The binder covered a surface of a winged helix-turn-helix protein from Arenibacter where strands bearing exposed phenylalanines met arginine-bearing loops and the edge of a helix. All structures and binding effects described here were predicted; none was measured.

Target sequence: MKLNYSILEFLYRNRKRGFSRITHICLDPNRATQIARKMKEEGLIDFKQRRFMGSNGELSFIAPPALMITPLGIEMIESQDME

Starting minibinder (77 residues): LDELERLAPIVLDYILRVARENGGRLPDTEESRRGQRHIRRFLEAFARRQGIPLPPIRELSPEEAYDVAVAANAHLQ

Here is the predicted structure of the unmutated complex.
């Protein structure tokens, strides 16, 4: 899946920065969240999302995810490198 | 708010193109700073409409702000 690989490669290149946003790669926030959930389920990344509460205390809006590559994700990228 | 909503897709498209060219980061140029200011104004108007307090919106980094703005614009569609 080319989009997921592009995301994993970007996170690998930026692995020292901690959690990174991927909106420039995946514009649709719902799709980005679905992809983040799947990649986390596969053990390749961790992610977090900021929640914005309304003044009434109810959840109003959820920000797009920020992702970070895991050691397993690093191993996957590096195992595909040529020798 | 209508005028900000109409212009937001144009400004967001510019900011996202620039971010793609710069590894997900926003360059320190006058054009980028101008775009960031428009995004902030849009987000504050959106937050008022949604009942979200402004301090959390104002605390966003420039990169966080454009991400949230992309999502907010999609929400308004």
């Amino acid at each position: 899946m080319k989009l997921n690989y592009s995301i994993l490669e970007f996170l690998y290149r930026n692995r020292k920065r901690g959690f990174s946003r991927i909106t420039h790669i995946c514009l649709d926030p719902n799709r980005a969240t679905q992809i983040a959930r799947k990649m986390k389920e596969e053990g390749l990344i961790d992610f977090k999302q900021r929640r914005f509460m309304g003044s009434n205390g109810e959840l109003s809006f959820i920000a797009p995810p920020a992702l970070m590559i895991t050691p397993l994700g690093i191993e996957m990228i590096e195992s595909q490198d040529m020798e | 708010l209508d005028e900000l909503e109409r212009l937001a897709p144009i400004v967001l498209d510019y900011i996202l193109r620039v971010a793609r060219e710069n590894g997900g980061r926003l360059p320190d140029t006058e054009e980028s700073r101008r775009g960031q200011r428009h995004i902030r104004r849009f987000l504050e108007a959106f937050a008022r409409r949604q009942g979200i307090p402004l301090p959390p919106i104002r605390e966003l980094s420039p990169e966080e702000a454009y991400d949230v703005a992309v999502a907010a614009n999609a929400h308004l569609q």

Each variant was made from, and compared with, the best design so far (the baseline). All substitutions were in the binder, and target residues are marked as such.

In helix 1, p.Leu16Ile replaced a leucine resting against target Thr23 and Leu27. For predicted binding, it was inconsequential and was not retained. Ile16 reached only target Leu27, suggesting that its other contact was dispensable.

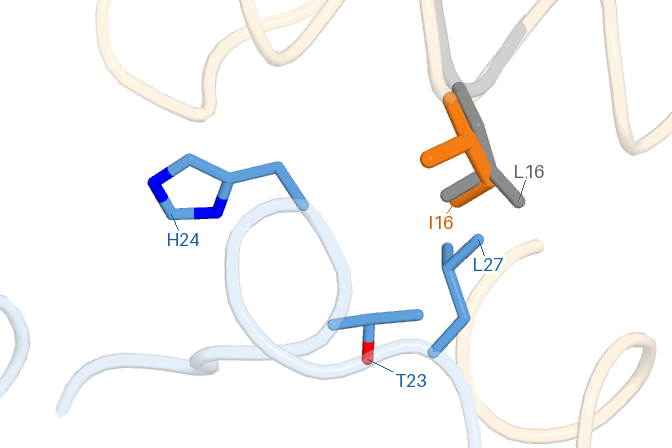
The p.Leu16Ile site (old side chain gray, new orange) with target Thr23, His24 and Leu27 (blue). Dashes in these pictures mark polar contacts in a single prediction; the description keeps to bonds found in a majority of the models.

Variant p.Pro56Ala/p.Glu64Phe changed a helix 3 proline touching target Phe52 and a helix 4 glutamate salt-bridged to target Arg21 and Arg50. The model indicated a greatly weakened interface. No reliable pose emerged; lost charge pairing was a plausible cause.

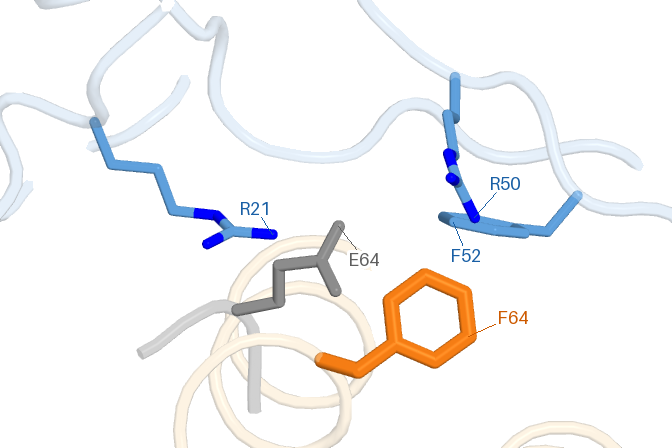
The p.Glu64Phe site with target Arg21, Arg50 and Phe52.

Substitution p.Leu60Lys replaced a loop leucine lying against target Arg50 and Phe52. Predicted binding fell far below the baseline. The binder could not be confidently placed, perhaps because lysine removed hydrophobic packing and brought positive charge near an arginine.

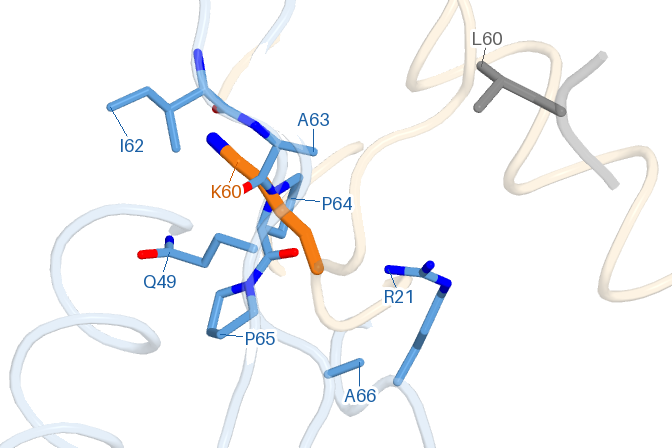
Substitution p.Leu60Lys overlaid on the baseline pose, with target Arg21, Gln49 and Ile62 to Ala66.

In p.Pro56Arg/p.Asp67Tyr, the proline on target Phe52 changed along with a helix 4 aspartate that salt-bridged target Arg21, hydrogen-bonded to target Thr23 and touched target Pro64. In the model, this looked like a large step backward. No dependable pose was found, possibly because tyrosine could not replace the aspartate's compact polar contacts.

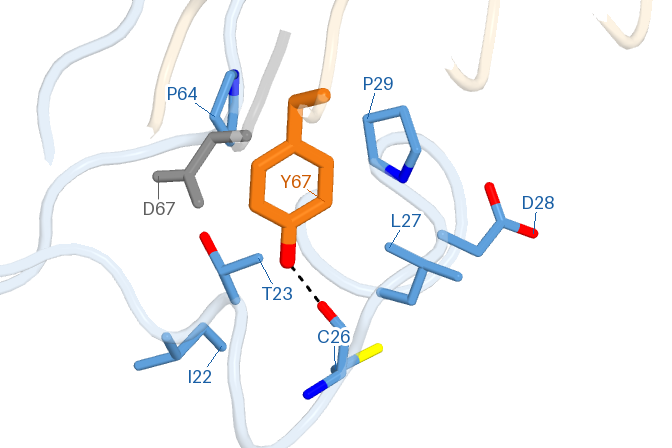
The p.Asp67Tyr site with target Thr23, Leu27, Pro29 and Pro64.

Alone, p.Pro56Ser altered the same proline beside target Phe52. Its computed binding was probably indistinguishable from the baseline, which was kept. Serine still touched the ring, so that contact apparently did not require proline.

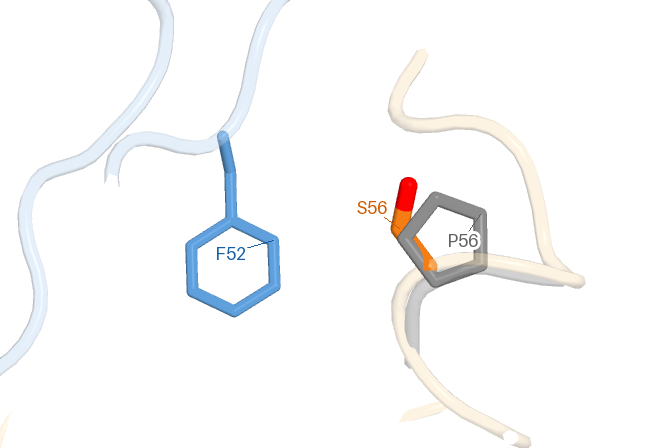
The p.Pro56Ser site with target Phe52.

Variant p.Ala8Gln/p.Pro56Asp/p.Tyr66Phe changed a helix 1 alanine lacking steady target contact, the proline on target Phe52, and a helix 4 tyrosine grazing target Thr23 and His24. The combination benefited predicted binding and became the baseline. Gln8 made no steady contact, Asp56 still met target Phe52, and Phe66 settled against target Thr23. Better packing without the hydroxyl, or an acid near a basic surface, may have helped, but neither was isolated.

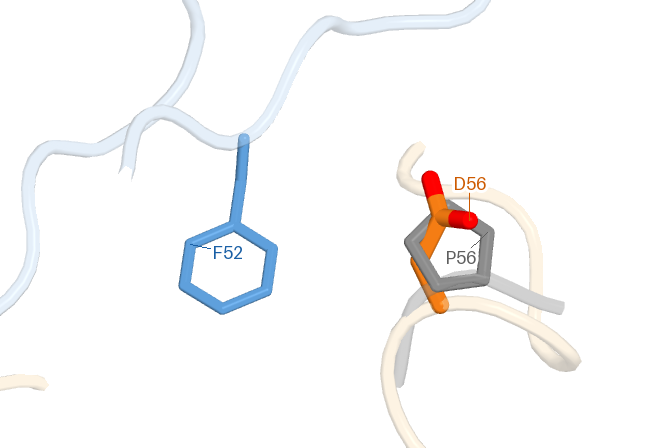
The p.Pro56Asp site with target Phe52.

Next, p.Arg20Met/p.Phe66Asp replaced a helix 1 arginine hydrogen-bonded to the backbone of target His24, and the phenylalanine on target Thr23. Modelling indicated a much weaker interface. The pose was uncertain, but methionine lacked the side-chain donor and aspartate the aromatic face, so either loss could have mattered.

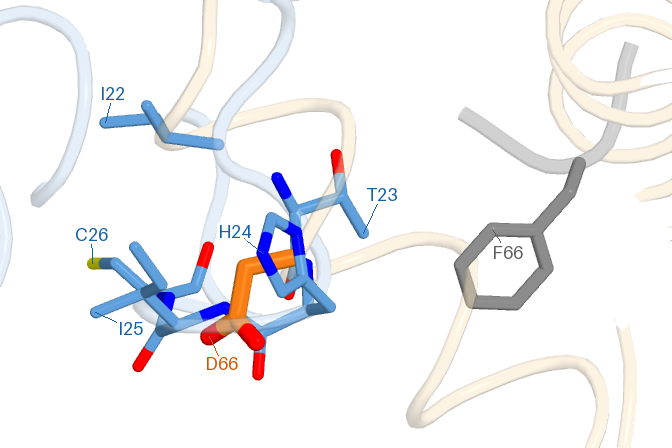
Substitution p.Phe66Asp overlaid on the baseline pose, with target Ile22 to Cys26.

Variant p.Gly23Arg/p.Val68Ala altered a loop glycine brushing target Phe10 and His24, and a helix 4 valine contacting target Phe52 and Phe61. Predicted binding rose, and both substitutions were carried forward. Arg23 only grazed target His24, and Ala68 retained target Phe61. Binder Ile52 and Ile57 gained contacts with target Phe61 and Phe52, respectively, and the binder Gly24 backbone hydrogen-bonded to target Arg21. The smaller alanine may have let neighbors settle, although it was not tested alone.

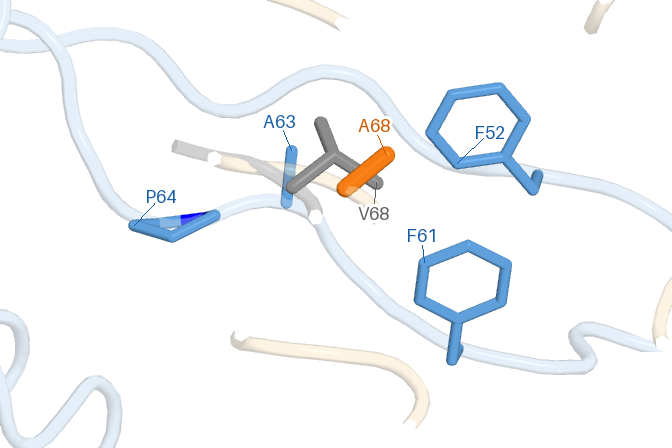
The p.Val68Ala site with target Phe52, Phe61, Ala63 and Pro64.

In p.Arg23Lys/p.Gln50Met/p.Ile52Val, the arginine had grazed target His24, the helix 2 glutamine had hydrogen-bonded to target Ser55 and Ser60, and the loop isoleucine had touched target Phe52, Ser60 and Phe61. The prediction suggested a step backward. Lys23 had no steady contact, Met50 lost the hydrogen bonds, and Val52 kept only the two rings. Weaker anchoring to the target strands was a likely contributor.

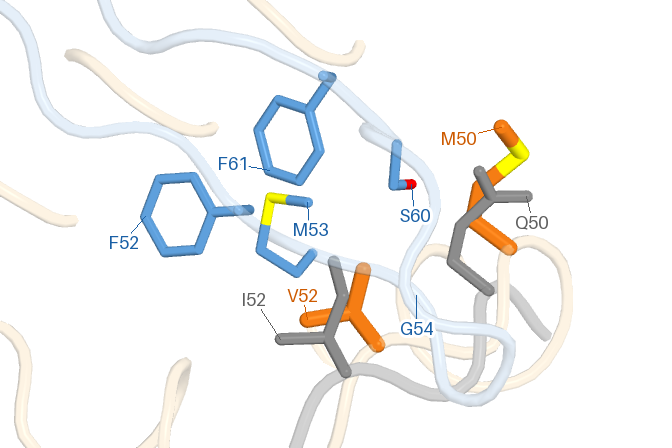
The p.Ile52Val and p.Gln50Met sites with target Phe52, Gly54, Ser60 and Phe61.

Variant p.Leu60Met/p.Glu63Asp/p.Ala71Val changed the leucine on target Phe52, a helix 4 glutamate against target Arg21, and a helix 4 alanine among target Phe61, Ala63 and Pro64. Binding was expected to be far looser than the baseline. The pose shifted: Met60 moved to target Phe61, Asp63 salt-bridged target Arg21, and Val71 added target Pro29, while binder Ile15 and Ala19 left target Leu27. Bulk at position 71 may have displaced the binder.

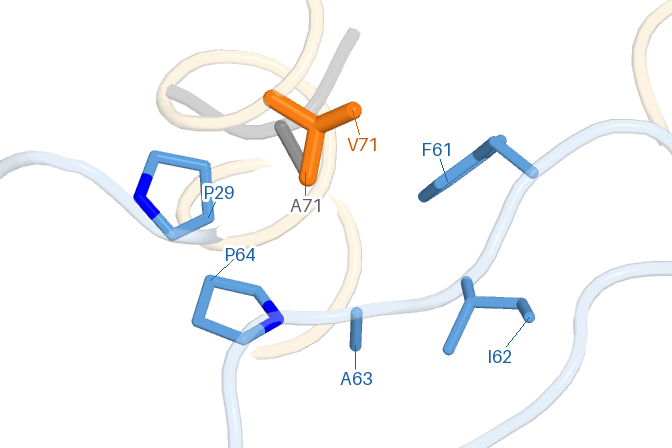
The p.Ala71Val site with target Pro29, Phe61, Ala63 and Pro64.

With p.Gly51Asn/p.Glu59Gln/p.Ala68Ile, the changes fell on a loop glycine skimming target Met53 to Ser55, a helix 3 glutamate salt-bridged to target Arg50, and the alanine on target Phe61. For predicted binding, they were very harmful. Asn51 formed a backbone hydrogen bond with target Ser55, but Gln59 lost the bridge. Ile68 added target Phe52 and Ala63 while binder Ile52 and Ile57 each lost a ring contact, suggesting crowding alongside the lost charge.

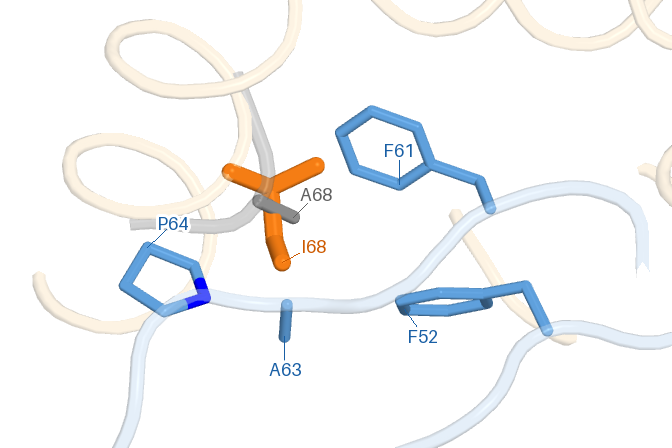
The p.Ala68Ile site with target Phe52, Phe61, Ala63 and Pro64.

Variant p.Gly24Thr/p.Asp67Glu altered two partners of target Arg21, the backbone-bonded loop glycine and the salt-bridged aspartate. According to the model, the interface weakened severely. No trustworthy pose resulted; threonine may have restricted the loop, or glutamate overreached its partners.

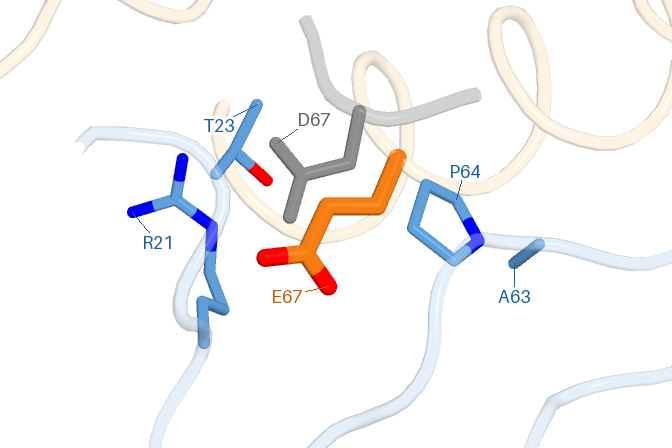
Substitution p.Asp67Glu overlaid on the baseline pose, with target Arg21, Thr23 and Pro64.

In p.Asn22His/p.Phe46Tyr, a loop asparagine brushing target His24 changed along with a helix 2 phenylalanine against target Phe61. Predicted binding dropped sharply relative to the baseline. Both new residues kept those contacts, which therefore did not explain the result.

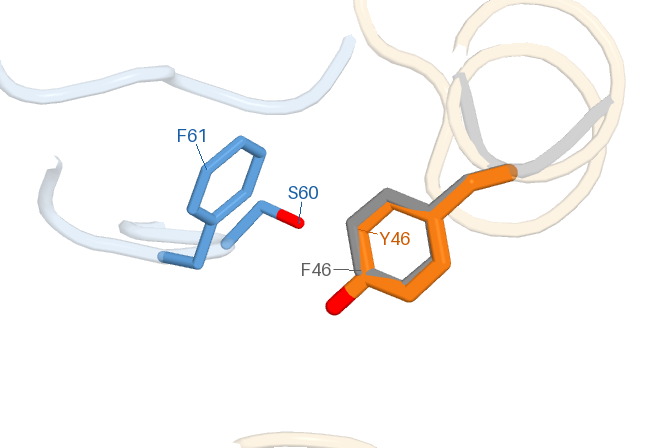
The p.Phe46Tyr site with target Ser60 and Phe61.

Variant p.Ile15Val/p.Ala71Leu/p.Ala72Thr shortened a helix 1 residue on target Leu27 and enlarged two helix 4 alanines on target Phe61, the first also touching target Ala63 and Pro64. Computationally, it looked like a major setback. Placement was uncertain, possibly because larger side chains held helix 4 off the target.

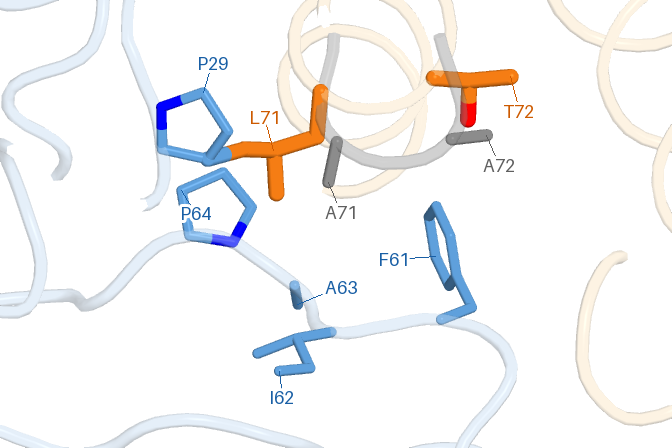
The p.Ala71Leu and p.Ala72Thr sites with target Pro29 and Phe61 to Pro64.

Substitutions p.Gly51Lys/p.Glu59Lys/p.Asp67Leu replaced the glycine near target Ser55 and the acids paired with target Arg50 and Arg21. Binding was predicted to be much looser than the baseline. Lys51 gained a backbone hydrogen bond to target Ser55, but Lys59 put like charge beside target Arg50, and Leu67 kept its packing without the salt bridge or hydrogen bond. Poorer charge complementarity probably contributed.

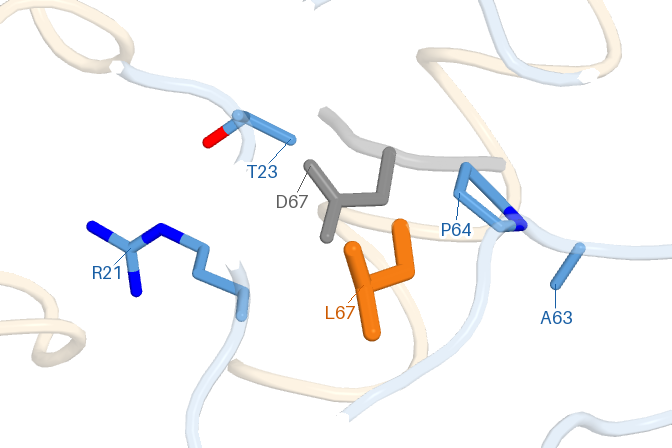
The p.Asp67Leu site with target Arg21, Thr23 and Pro64.

Substitution p.Gln50Glu changed the glutamine hydrogen-bonded to target Ser55 and Ser60. It was beneficial for predicted binding and entered the baseline. Glu50 preserved those bonds and also packed against target Ser60, perhaps because a carboxylate accepted the serine's hydrogen bond more readily.

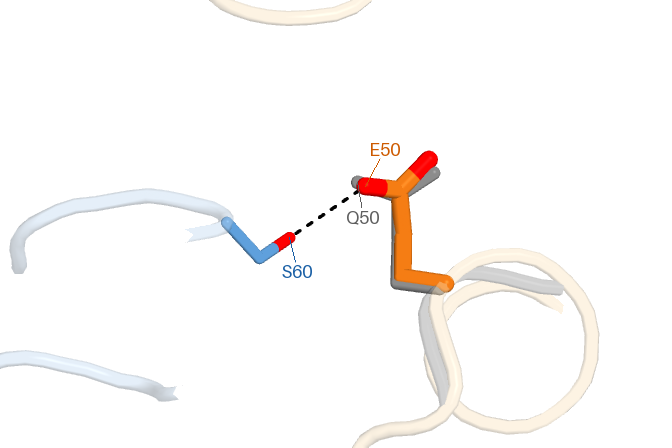
The p.Gln50Glu site with target Ser60.

Variant p.Arg23Thr/p.Gly24Gln replaced the loop arginine grazing target His24 and the glycine bonded to target Arg21. The model reported a far weaker interface. No pose was well defined, consistent with, but not proof of, a loop shape requiring glycine.

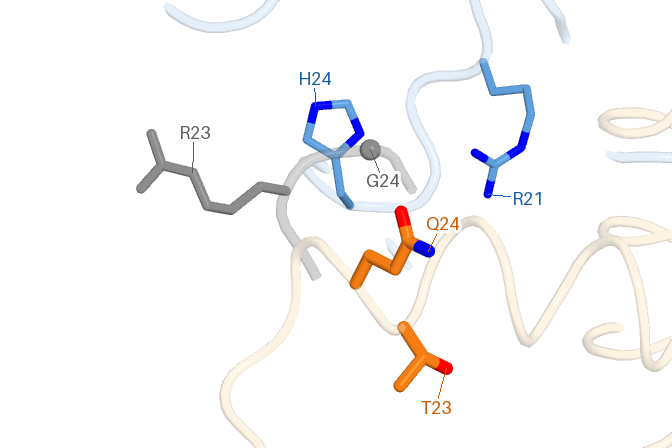
Substitutions p.Arg23Thr/p.Gly24Gln overlaid on the baseline pose, with target Arg21 and His24.

The best design carried p.Ala8Gln/p.Gly23Arg/p.Gln50Glu/p.Pro56Asp/p.Tyr66Phe/p.Val68Ala. It was predicted to be far better than the start, with a confidently modelled interface.

Final sequence: LDELERLQPIVLDYILRVARENRGRLPDTEESRRGQRHIRRFLEAFARREGIPLPDIRELSPEEAFDAAVAANAHLQ

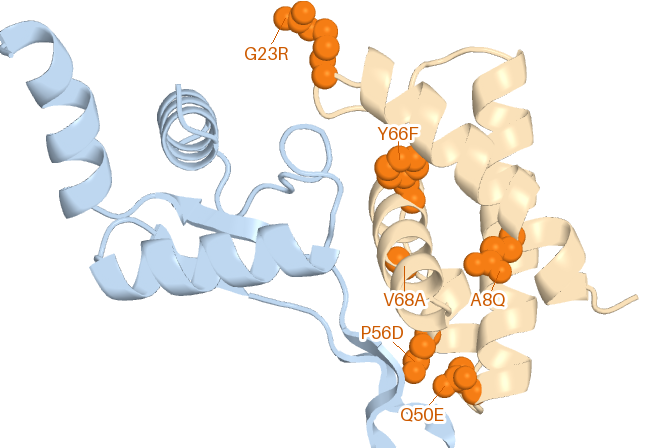
The final complex, with the target pale blue, the binder pale orange and side chains differing from the start as orange spheres.

Overall, the predictions favored acidic binder residues facing the target's arginines and serines: Asp67 at target Arg21 and Thr23, Glu50 at target Ser55 and Ser60, and Glu59 at target Arg50, which binder Asp56 also bridged in the final model. They favored hydrophobic cover from binder Phe46, Ile52, Ile57 and Leu60 over target Phe52 and Phe61, with binder Ile15 on target Leu27 and binder Phe66 on target Thr23. Small residues suited the closest approaches, namely alanine at binder positions 68, 71 and 72 and glycine at 24.

The predictions disfavored lysine near target Arg50, added bulk at those small positions, and every tested replacement of binder Asp67, even glutamate. Only the preferences at binder positions 50 and 60 were isolated by single substitutions; the rest were inferred from combined changes and modelled contacts.